# An antibody Fv against an MqsA family antitoxin

The surface this Fv covers is mostly β-strand, with lysines and acidic residues set around a small hydrophobic patch. It belongs to a bacterial antitoxin of the MqsA family, from a type II toxin-antitoxin system.

Target sequence: MKCAICHNGYTKAGKTSIILERGQATVIIKHIPANICENCGEEYVSSEVNLEILQRAENAFSRGIMLELLDFAA

Starting design: VH: QITLKESGPTLVKPTQTLTLTCTFSGFSLTSLRLELSWIRQPPGKALEWLASIDVLNGQTYNPSLKSRLTVTKDTSKNQVVLTMTNMDPVDTATYYCARDDLRGFDYWGQGTLVTVSS VL: DIQMTQSPSSLSTSVGDRVTITCRASQDIQIFVAWYQQKPGKAPKLLIYDADSLESGVASRFSGSGSGTDFTFTISSLQPEDVATYFCQQEYDLNITFGQGTKLEIK

In silico complex, binder last:
Amino acid sequence: MKCAICHNGYTKAGKTSIILERGQATVIIKHIPANICENCGEEYVSSEVNLEILQRAENAFSRGIMLELLDFAA
Amino acid sequence: QITLKESGPTLVKPTQTLTLTCTFSGFSLTSLRLELSWIRQPPGKALEWLASIDVLNGQTYNPSLKSRLTVTKDTSKNQVVLTMTNMDPVDTATYYCARDDLRGFDYWGQGTLVTVSS
Amino acid sequence: DIQMTQSPSSLSTSVGDRVTITCRASQDIQIFVAWYQQKPGKAPKLLIYDADSLESGVASRFSGSGSGTDFTFTISSLQPEDVATYFCQQEYDLNITFGQGTKLEIK
Repeated sequence: MKCAICHNGYTKAGKTSIILERGQATVIIKHIPANICENCGEEYVSSEVNLEILQRAENAFSRGIMLELLDFAA
Repeated sequence: QITLKESGPTLVKPTQTLTLTCTFSGFSLTSLRLELSWIRQPPGKALEWLASIDVLNGQTYNPSLKSRLTVTKDTSKNQVVLTMTNMDPVDTATYYCARDDLRGFDYWGQGTLVTVSS
Repeated sequence: DIQMTQSPSSLSTSVGDRVTITCRASQDIQIFVAWYQQKPGKAPKLLIYDADSLESGVASRFSGSGSGTDFTFTISSLQPEDVATYFCQQEYDLNITFGQGTKLEIK
């Protein structure tokens, strides 16, 4: 799809990572499917994937661990 | 110019602990997309991923070997260190340090052969 | 873990021939496959990532295709310097796994 930020590039399937913080806790989620603009690098995550990210982050924060690394693909 | 180089002992006795150091240059671990990984290859056999570490000290381990592995880094020295406990002759392999950018291992060290023998 | 099964295990062919190597994943891994070339005594070299994307500086005779569980690596016209072992690798999850390799020789 055409990039909504730079208006010059098209997106390609790829992966990204996200850091989420709450208080002293950090959750890293890796291998998130995303579409990435070949021109400017802007990352686009679907609404379905974004919902899954939020659910996993909430579950991880409820465990109370200072640093947790999650594999989106698992 | 990006380079990685493995260093450490080439001969280890069974039950001993192996410590290998990867010294890298030409890039910094400044993005979460980048990982430094340890991968081994027994002579004539497939590559086996061991462990990875990222800029935030996020560590991942091969589940079959997790109890024997520790990966750490020293950012001030551009070094990543692998520790593998309770070495056995089946662990004889070439050990590689490699960089991963979420796509695959784009840069590799030359590798170091570690022989485990009485 | 995700197993990567490579075929054939060895291949002997002539300069100029088209070479095809396949890799099958034990589960759907979308497009997240890489292909490597390894010459004796050397570290692997990344050729293809994300199933079909050519790594910078890699000759255009190398290509890849596939999605899901079945992936193909192709050399369109074999050159003498292509004698090597070729590996596939999944990077779908964090537990990275490799195929067992295909040894390519010239007759």

Nothing here is measured in a lab: the structures and the effect of every mutation are computed predictions. Binder residues carry VH or VL, and numbering runs sequentially along each chain.

## The strands bearing target K15 and K30

Trial 1 is VH R33K + VL I31Y. The arginine hydrogen-bonds to the backbone of target K15, while the isoleucine only grazes target A13. The pair appears to impair predicted binding relative to the start. The variant cannot be placed reliably on the target, so contacts do not explain the loss. Lysine keeps the charge but may miss arginine's hydrogen-bonding geometry, or the tyrosine may be too bulky.

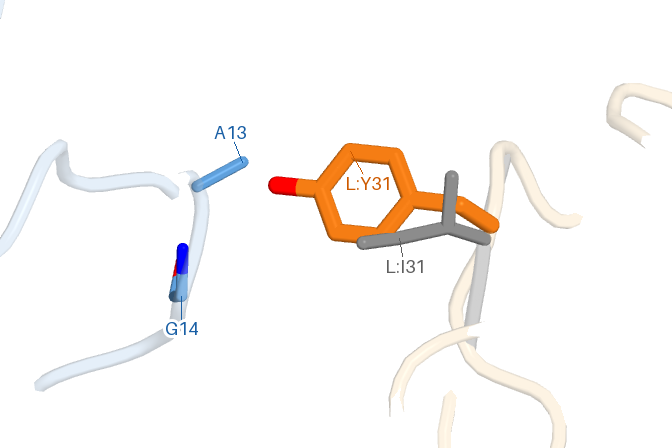
VL I31Y beside target A13 and G14, with the old side chain gray, the new one orange and target residues blue. Throughout, dashed lines are the polar contacts of just the one model drawn; only those that persist from model to model count as bonds in the text.

Trial 2, VH D54T + VH L56V, changes an aspartate salt-bridged to target K30 and a leucine resting on target I19 and I28. The variant is predicted to be affinity-lowering. Its binding mode is uncertain, but threonine has no charge and valine has less reach, and either could matter.

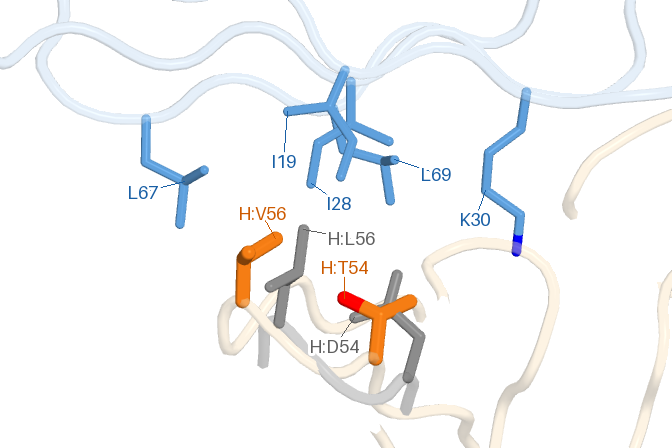
VH D54T and VH L56V with target I19, I28, K30, L67 and L69.

Trial 3 replaces that same partner of target K30 on its own, with VH D54M. The modelled binder holds the target less firmly. There is no dependable structure to inspect, though losing the salt bridge is the natural reading, and it fits the threonine variant too.

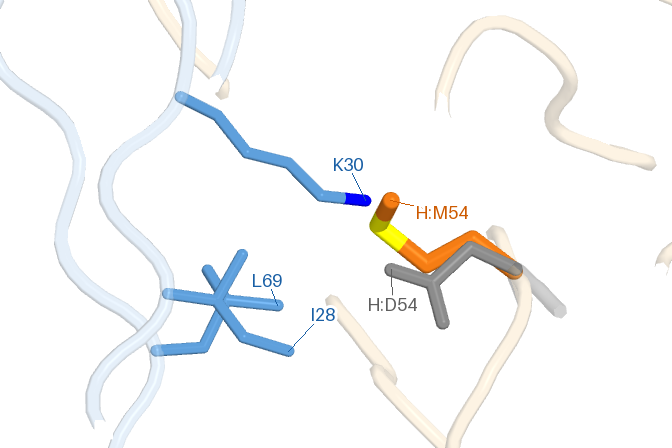
VH D54M, laid onto the earlier design's pose, near target I28, K30 and L69.

## The light-chain side

Trial 4 is VL F32V + VL D93M. The phenylalanine lies against target G14 and K15, and the aspartate sits near another acid, target D71. Set against the best design so far, computed affinity comes out behind. The new contacts are unresolved. A flat ring suits the backbone exposed at a glycine, so valine may cover it poorly, but the two effects cannot be separated.

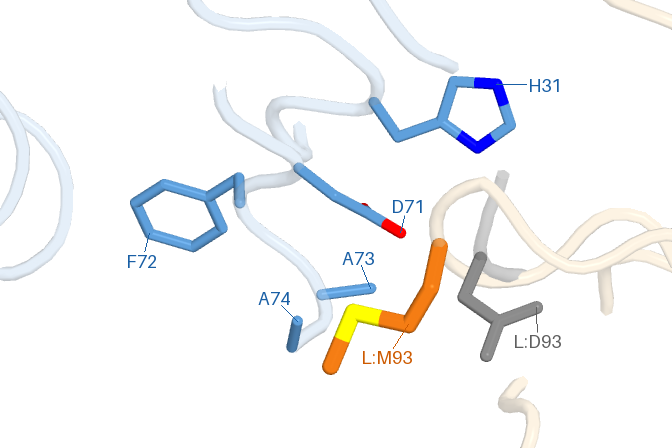
VL D93M, laid onto the earlier design's pose, near target H31, D71 and A73.

Trial 5, VL Y92F, removes the hydroxyl from a residue that leans on target A73 and hydrogen-bonds through its backbone to target H31. It appears to have essentially no effect on predicted binding. Phenylalanine keeps both interactions, suggesting that the hydroxyl contributes little. The best design so far retains tyrosine.

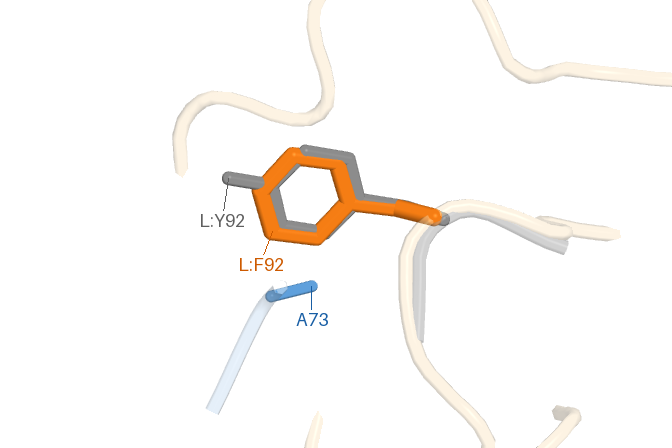
VL Y92F beside target A73.

Trial 6 is VL E91Y, at a glutamate that makes backbone hydrogen bonds with target K15 and H31. The prediction classes it as affinity-lowering. No clear arrangement emerges, but a large neutral ring is plausibly a poor substitute for an acid next to a lysine.

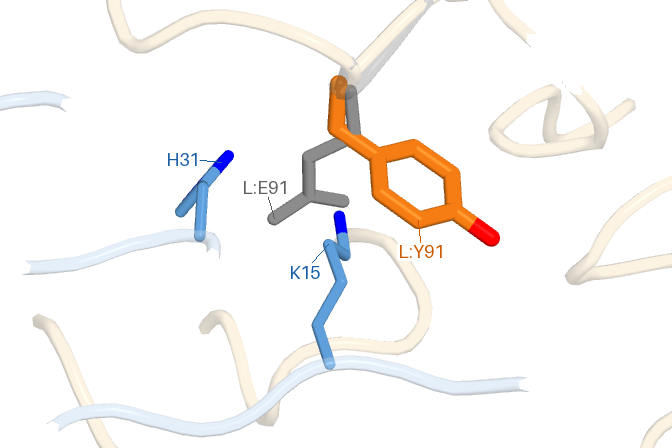
VL E91Y, laid onto the earlier design's pose, with target K15 and H31.

In trial 7, VL L94N replaces a leucine that nestles against target K30, H31 and D71 and makes a backbone hydrogen bond to the last. The binder is expected to grip less firmly. Its placement is doubtful; presumably a small polar amide cannot supply the leucine's nonpolar packing.

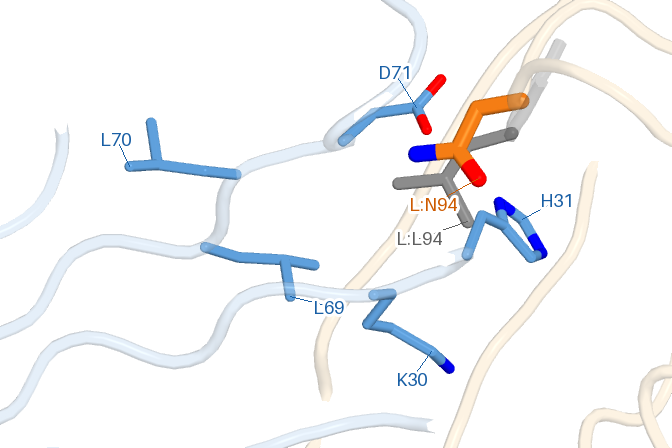
VL L94N among target K30, H31, L69, L70 and D71.

## Both chains, from the lysines to the target's C-terminal end

Trial 8, VH R33V + VH G58N, alters the arginine bonded to the backbone of target K15 and a glycine that just brushes target L69. Predicted affinity falls behind the best design so far, with no trustworthy geometry. Valine cannot make the side-chain hydrogen bond, although replacing a loop glycine could carry its own cost.

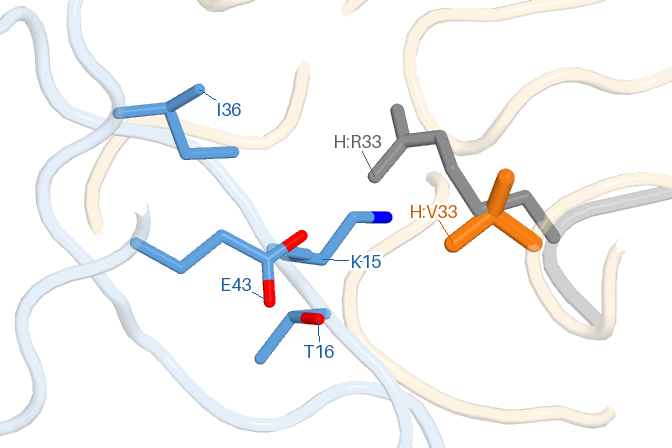
VH R33V with target K15, T16, I36 and E43.

Trial 9 is VH D54W + VL D93R. The first aspartate pairs with target K30, and the second lies near target D71. In the model, the combination appears to impair binding. The complex is poorly defined. Arginine could in principle complement target D71, but any benefit may be outweighed by putting a bulky tryptophan where the salt bridge was.

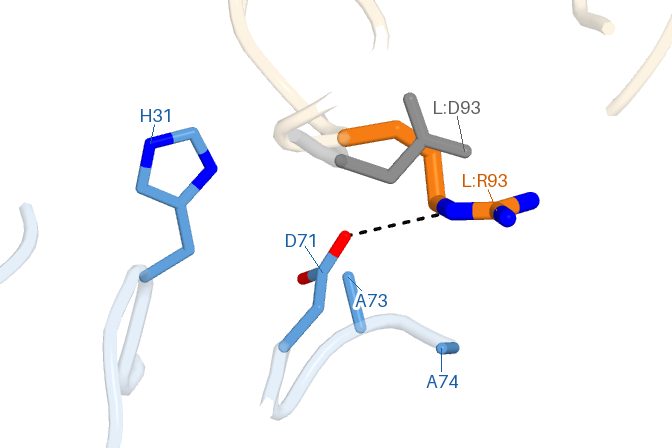
VL D93R near target H31, D71, A73 and A74.

Trial 10, VH E35F, changes the other acid bridged to target K30. This variant is computed to be affinity-lowering. Its contacts cannot be read with confidence, but together with trial 3 it suggests that this lysine prefers both carboxylates in place.

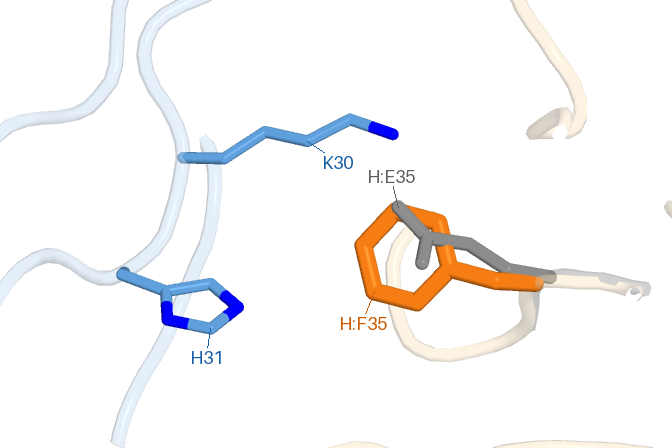
VH E35F, laid onto the earlier design's pose, with target K30 and H31.

Trial 11 is VH L102T + VL Y92K. The leucine makes a backbone hydrogen bond to target K15, and the tyrosine meets target H31 and A73. The predicted hold on the target is less firm, and the binder finds no well-defined position. Backbone bonds need no particular side chain, so lost packing or altered loop shape at either site is a reasonable guess.

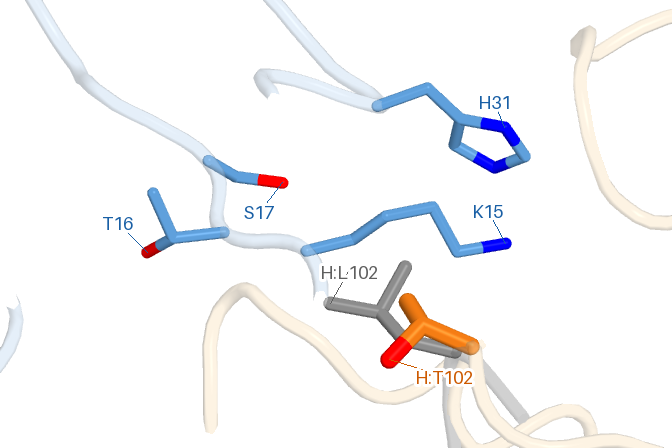
VH L102T, laid onto the earlier design's pose, near target K15, T16, S17 and H31.

Trial 12, VL Y92I + VL D93L, puts aliphatic side chains in place of the ring on target A73 and the acid near target D71. Expected affinity comes out behind that of the start, still the best design so far. No reliable contacts explain it. The ring may be missed, or leucine may suit this polar spot poorly.

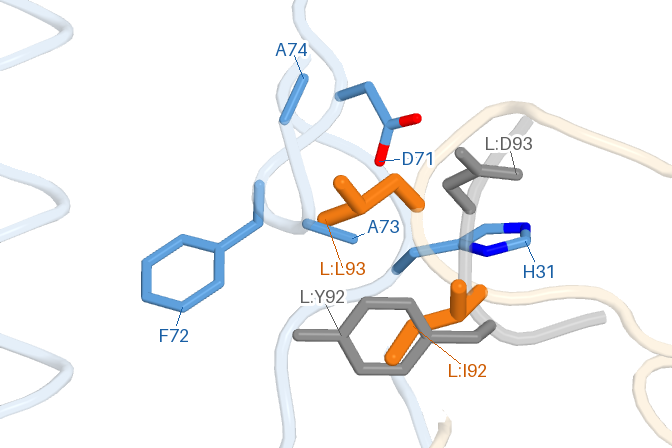
VL Y92I and VL D93L, laid onto the earlier design's pose, near target H31, D71 and A73.

## CDR-L3 and CDR-H1

Trial 13, VL E91D, shortens by one methylene the glutamate that makes backbone hydrogen bonds with target K15 and H31. It appears to improve predicted binding greatly and is carried forward. The aspartate forms a salt bridge with target K15 and keeps the backbone bond to target H31.

Elsewhere, VH R33 gains a salt bridge with target E43, VL D52 gains one with target K12, and VL I31 settles onto target A13. The shorter acid probably presents its charge where the lysine can use it, letting both chains seat more closely.

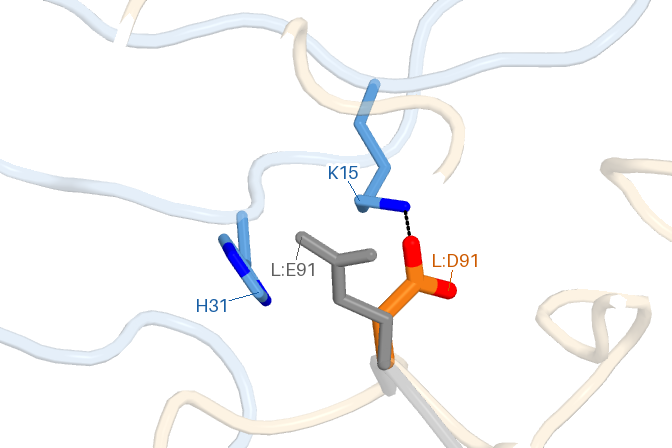
VL E91D with target K15 and H31.

Trial 14 is VH L32T + VL D91W. The leucine covers target S17, I19 and I28, and the aspartate holds the new bridge to target K15. The variant is predicted to be strongly affinity-lowering, and its orientation is unsettled. Tryptophan cannot make that bridge, echoing the tyrosine in trial 6, while threonine offers the hydrophobic patch less. Either or both could be responsible.

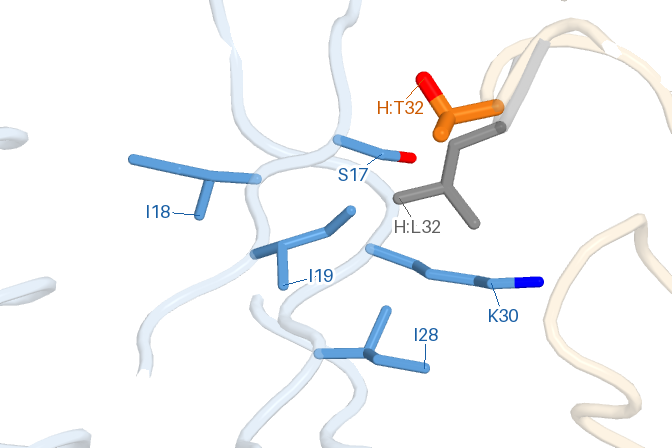
VH L32T, laid onto the earlier design's pose, near target S17, I19, I28 and K30.

Trial 15 is VH E35D + VL D93T. The glutamate bridges to target K30; the aspartate, still near target D71, now makes a backbone hydrogen bond to target H31. The modelled binder holds the target more firmly, and both mutations are kept. The bridge and the backbone bond survive, and VH D54 gains packing against target K30. Neutral threonine removes the like-charge pairing with target D71, an appealing explanation, though this trial does not isolate it.

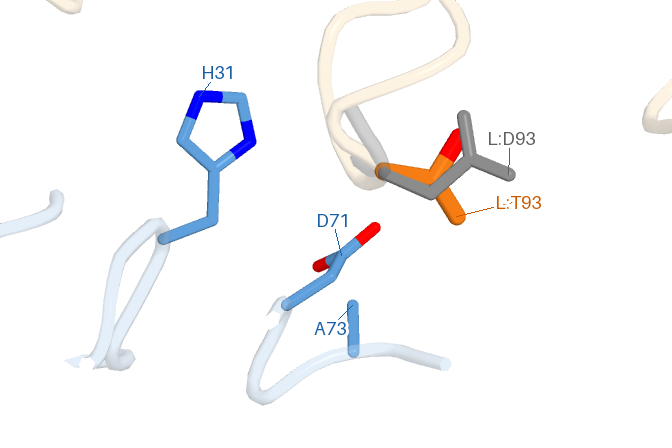
VL D93T with target H31, D71 and A73.

Trial 16, VH L32I + VH D35E, changes the leucine on target S17, I19 and I28 and returns the acid paired with target K30 to glutamate. Computed affinity comes out ahead of the best design so far, and both are carried forward. Each residue keeps the same partners, and VH D54 loses its extra packing, so the contacts do not account for the gain. Isoleucine's branching may fit the patch better, but the restored glutamate could also contribute.

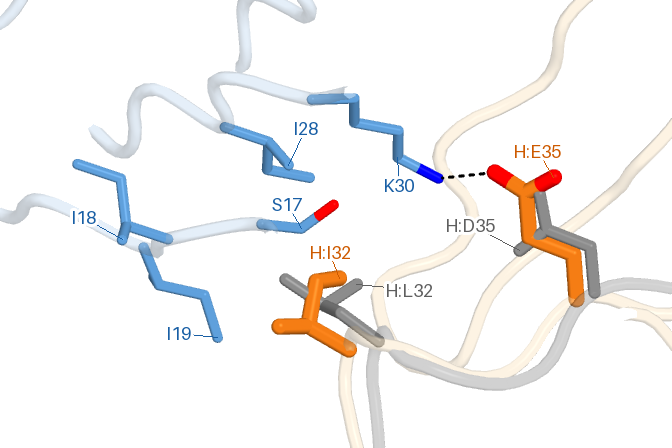
VH L32I and VH D35E with target S17, I19, I28 and K30.

Trial 17, VL L94H, replaces the leucine lying against target K30, H31 and D71. It appears to impair predicted binding severely and is not kept. Histidine makes no consistent contact with the target, and neighboring VL T93 loses its backbone bond to target H31. As with asparagine, a polar replacement seems unable to anchor this part of the loop.

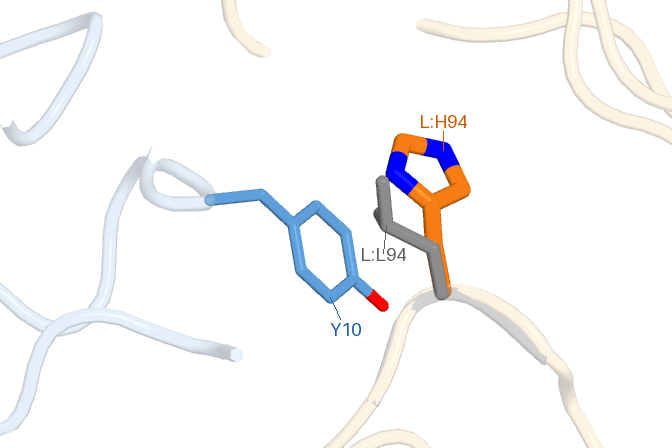
VL L94H, with the old binder laid onto the new pose and target Y10 drawn.

## The whole interface

The best design overall comes from trial 16. It differs from the start by VH L32I + VL E91D + VL D93T and is predicted to bind far better, with a confidently modelled interface.

Final design: VH: QITLKESGPTLVKPTQTLTLTCTFSGFSLTSIRLELSWIRQPPGKALEWLASIDVLNGQTYNPSLKSRLTVTKDTSKNQVVLTMTNMDPVDTATYYCARDDLRGFDYWGQGTLVTVSS VL: DIQMTQSPSSLSTSVGDRVTITCRASQDIQIFVAWYQQKPGKAPKLLIYDADSLESGVASRFSGSGSGTDFTFTISSLQPEDVATYFCQQDYTLNITFGQGTKLEIK

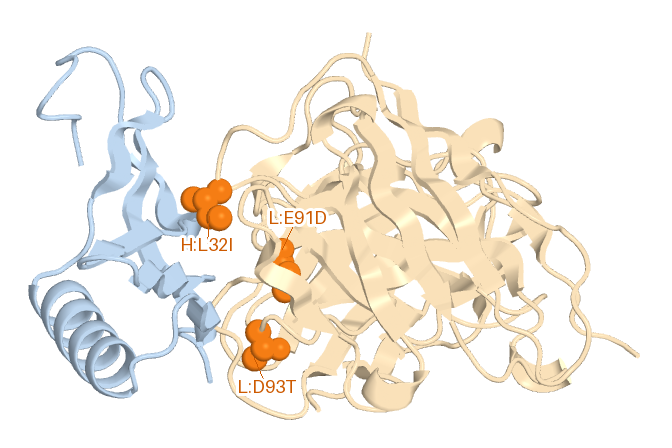
The final complex, with the target pale blue, the binder pale orange and side chains that differ from the start as orange spheres.

The predictions favor well-placed acids facing the target's lysines. The clearest case is aspartate at VL 91, against target K15. Target K30 is best served by VH D54 together with an acid at VH 35, where either length makes the bridge. VL D52 pairs with target K12, and VH R33 reaches both target E43 and the backbone of target K15.

Around these charges, the favored designs keep nonpolar packing: VH I32 and VH L56 on target I19 and I28, VL F32 over target G14 and K15, tyrosine or phenylalanine at VL 92, and leucine at VL 94. Near target D71, the best design has a small neutral threonine at VL 93. Of these, only VL 92 and VL 94 are tested alone, so the other preferences are more tentative.

The predictions argue against trading the lysine-facing acids for neutral or bulky side chains, and against polar replacements for VL L94.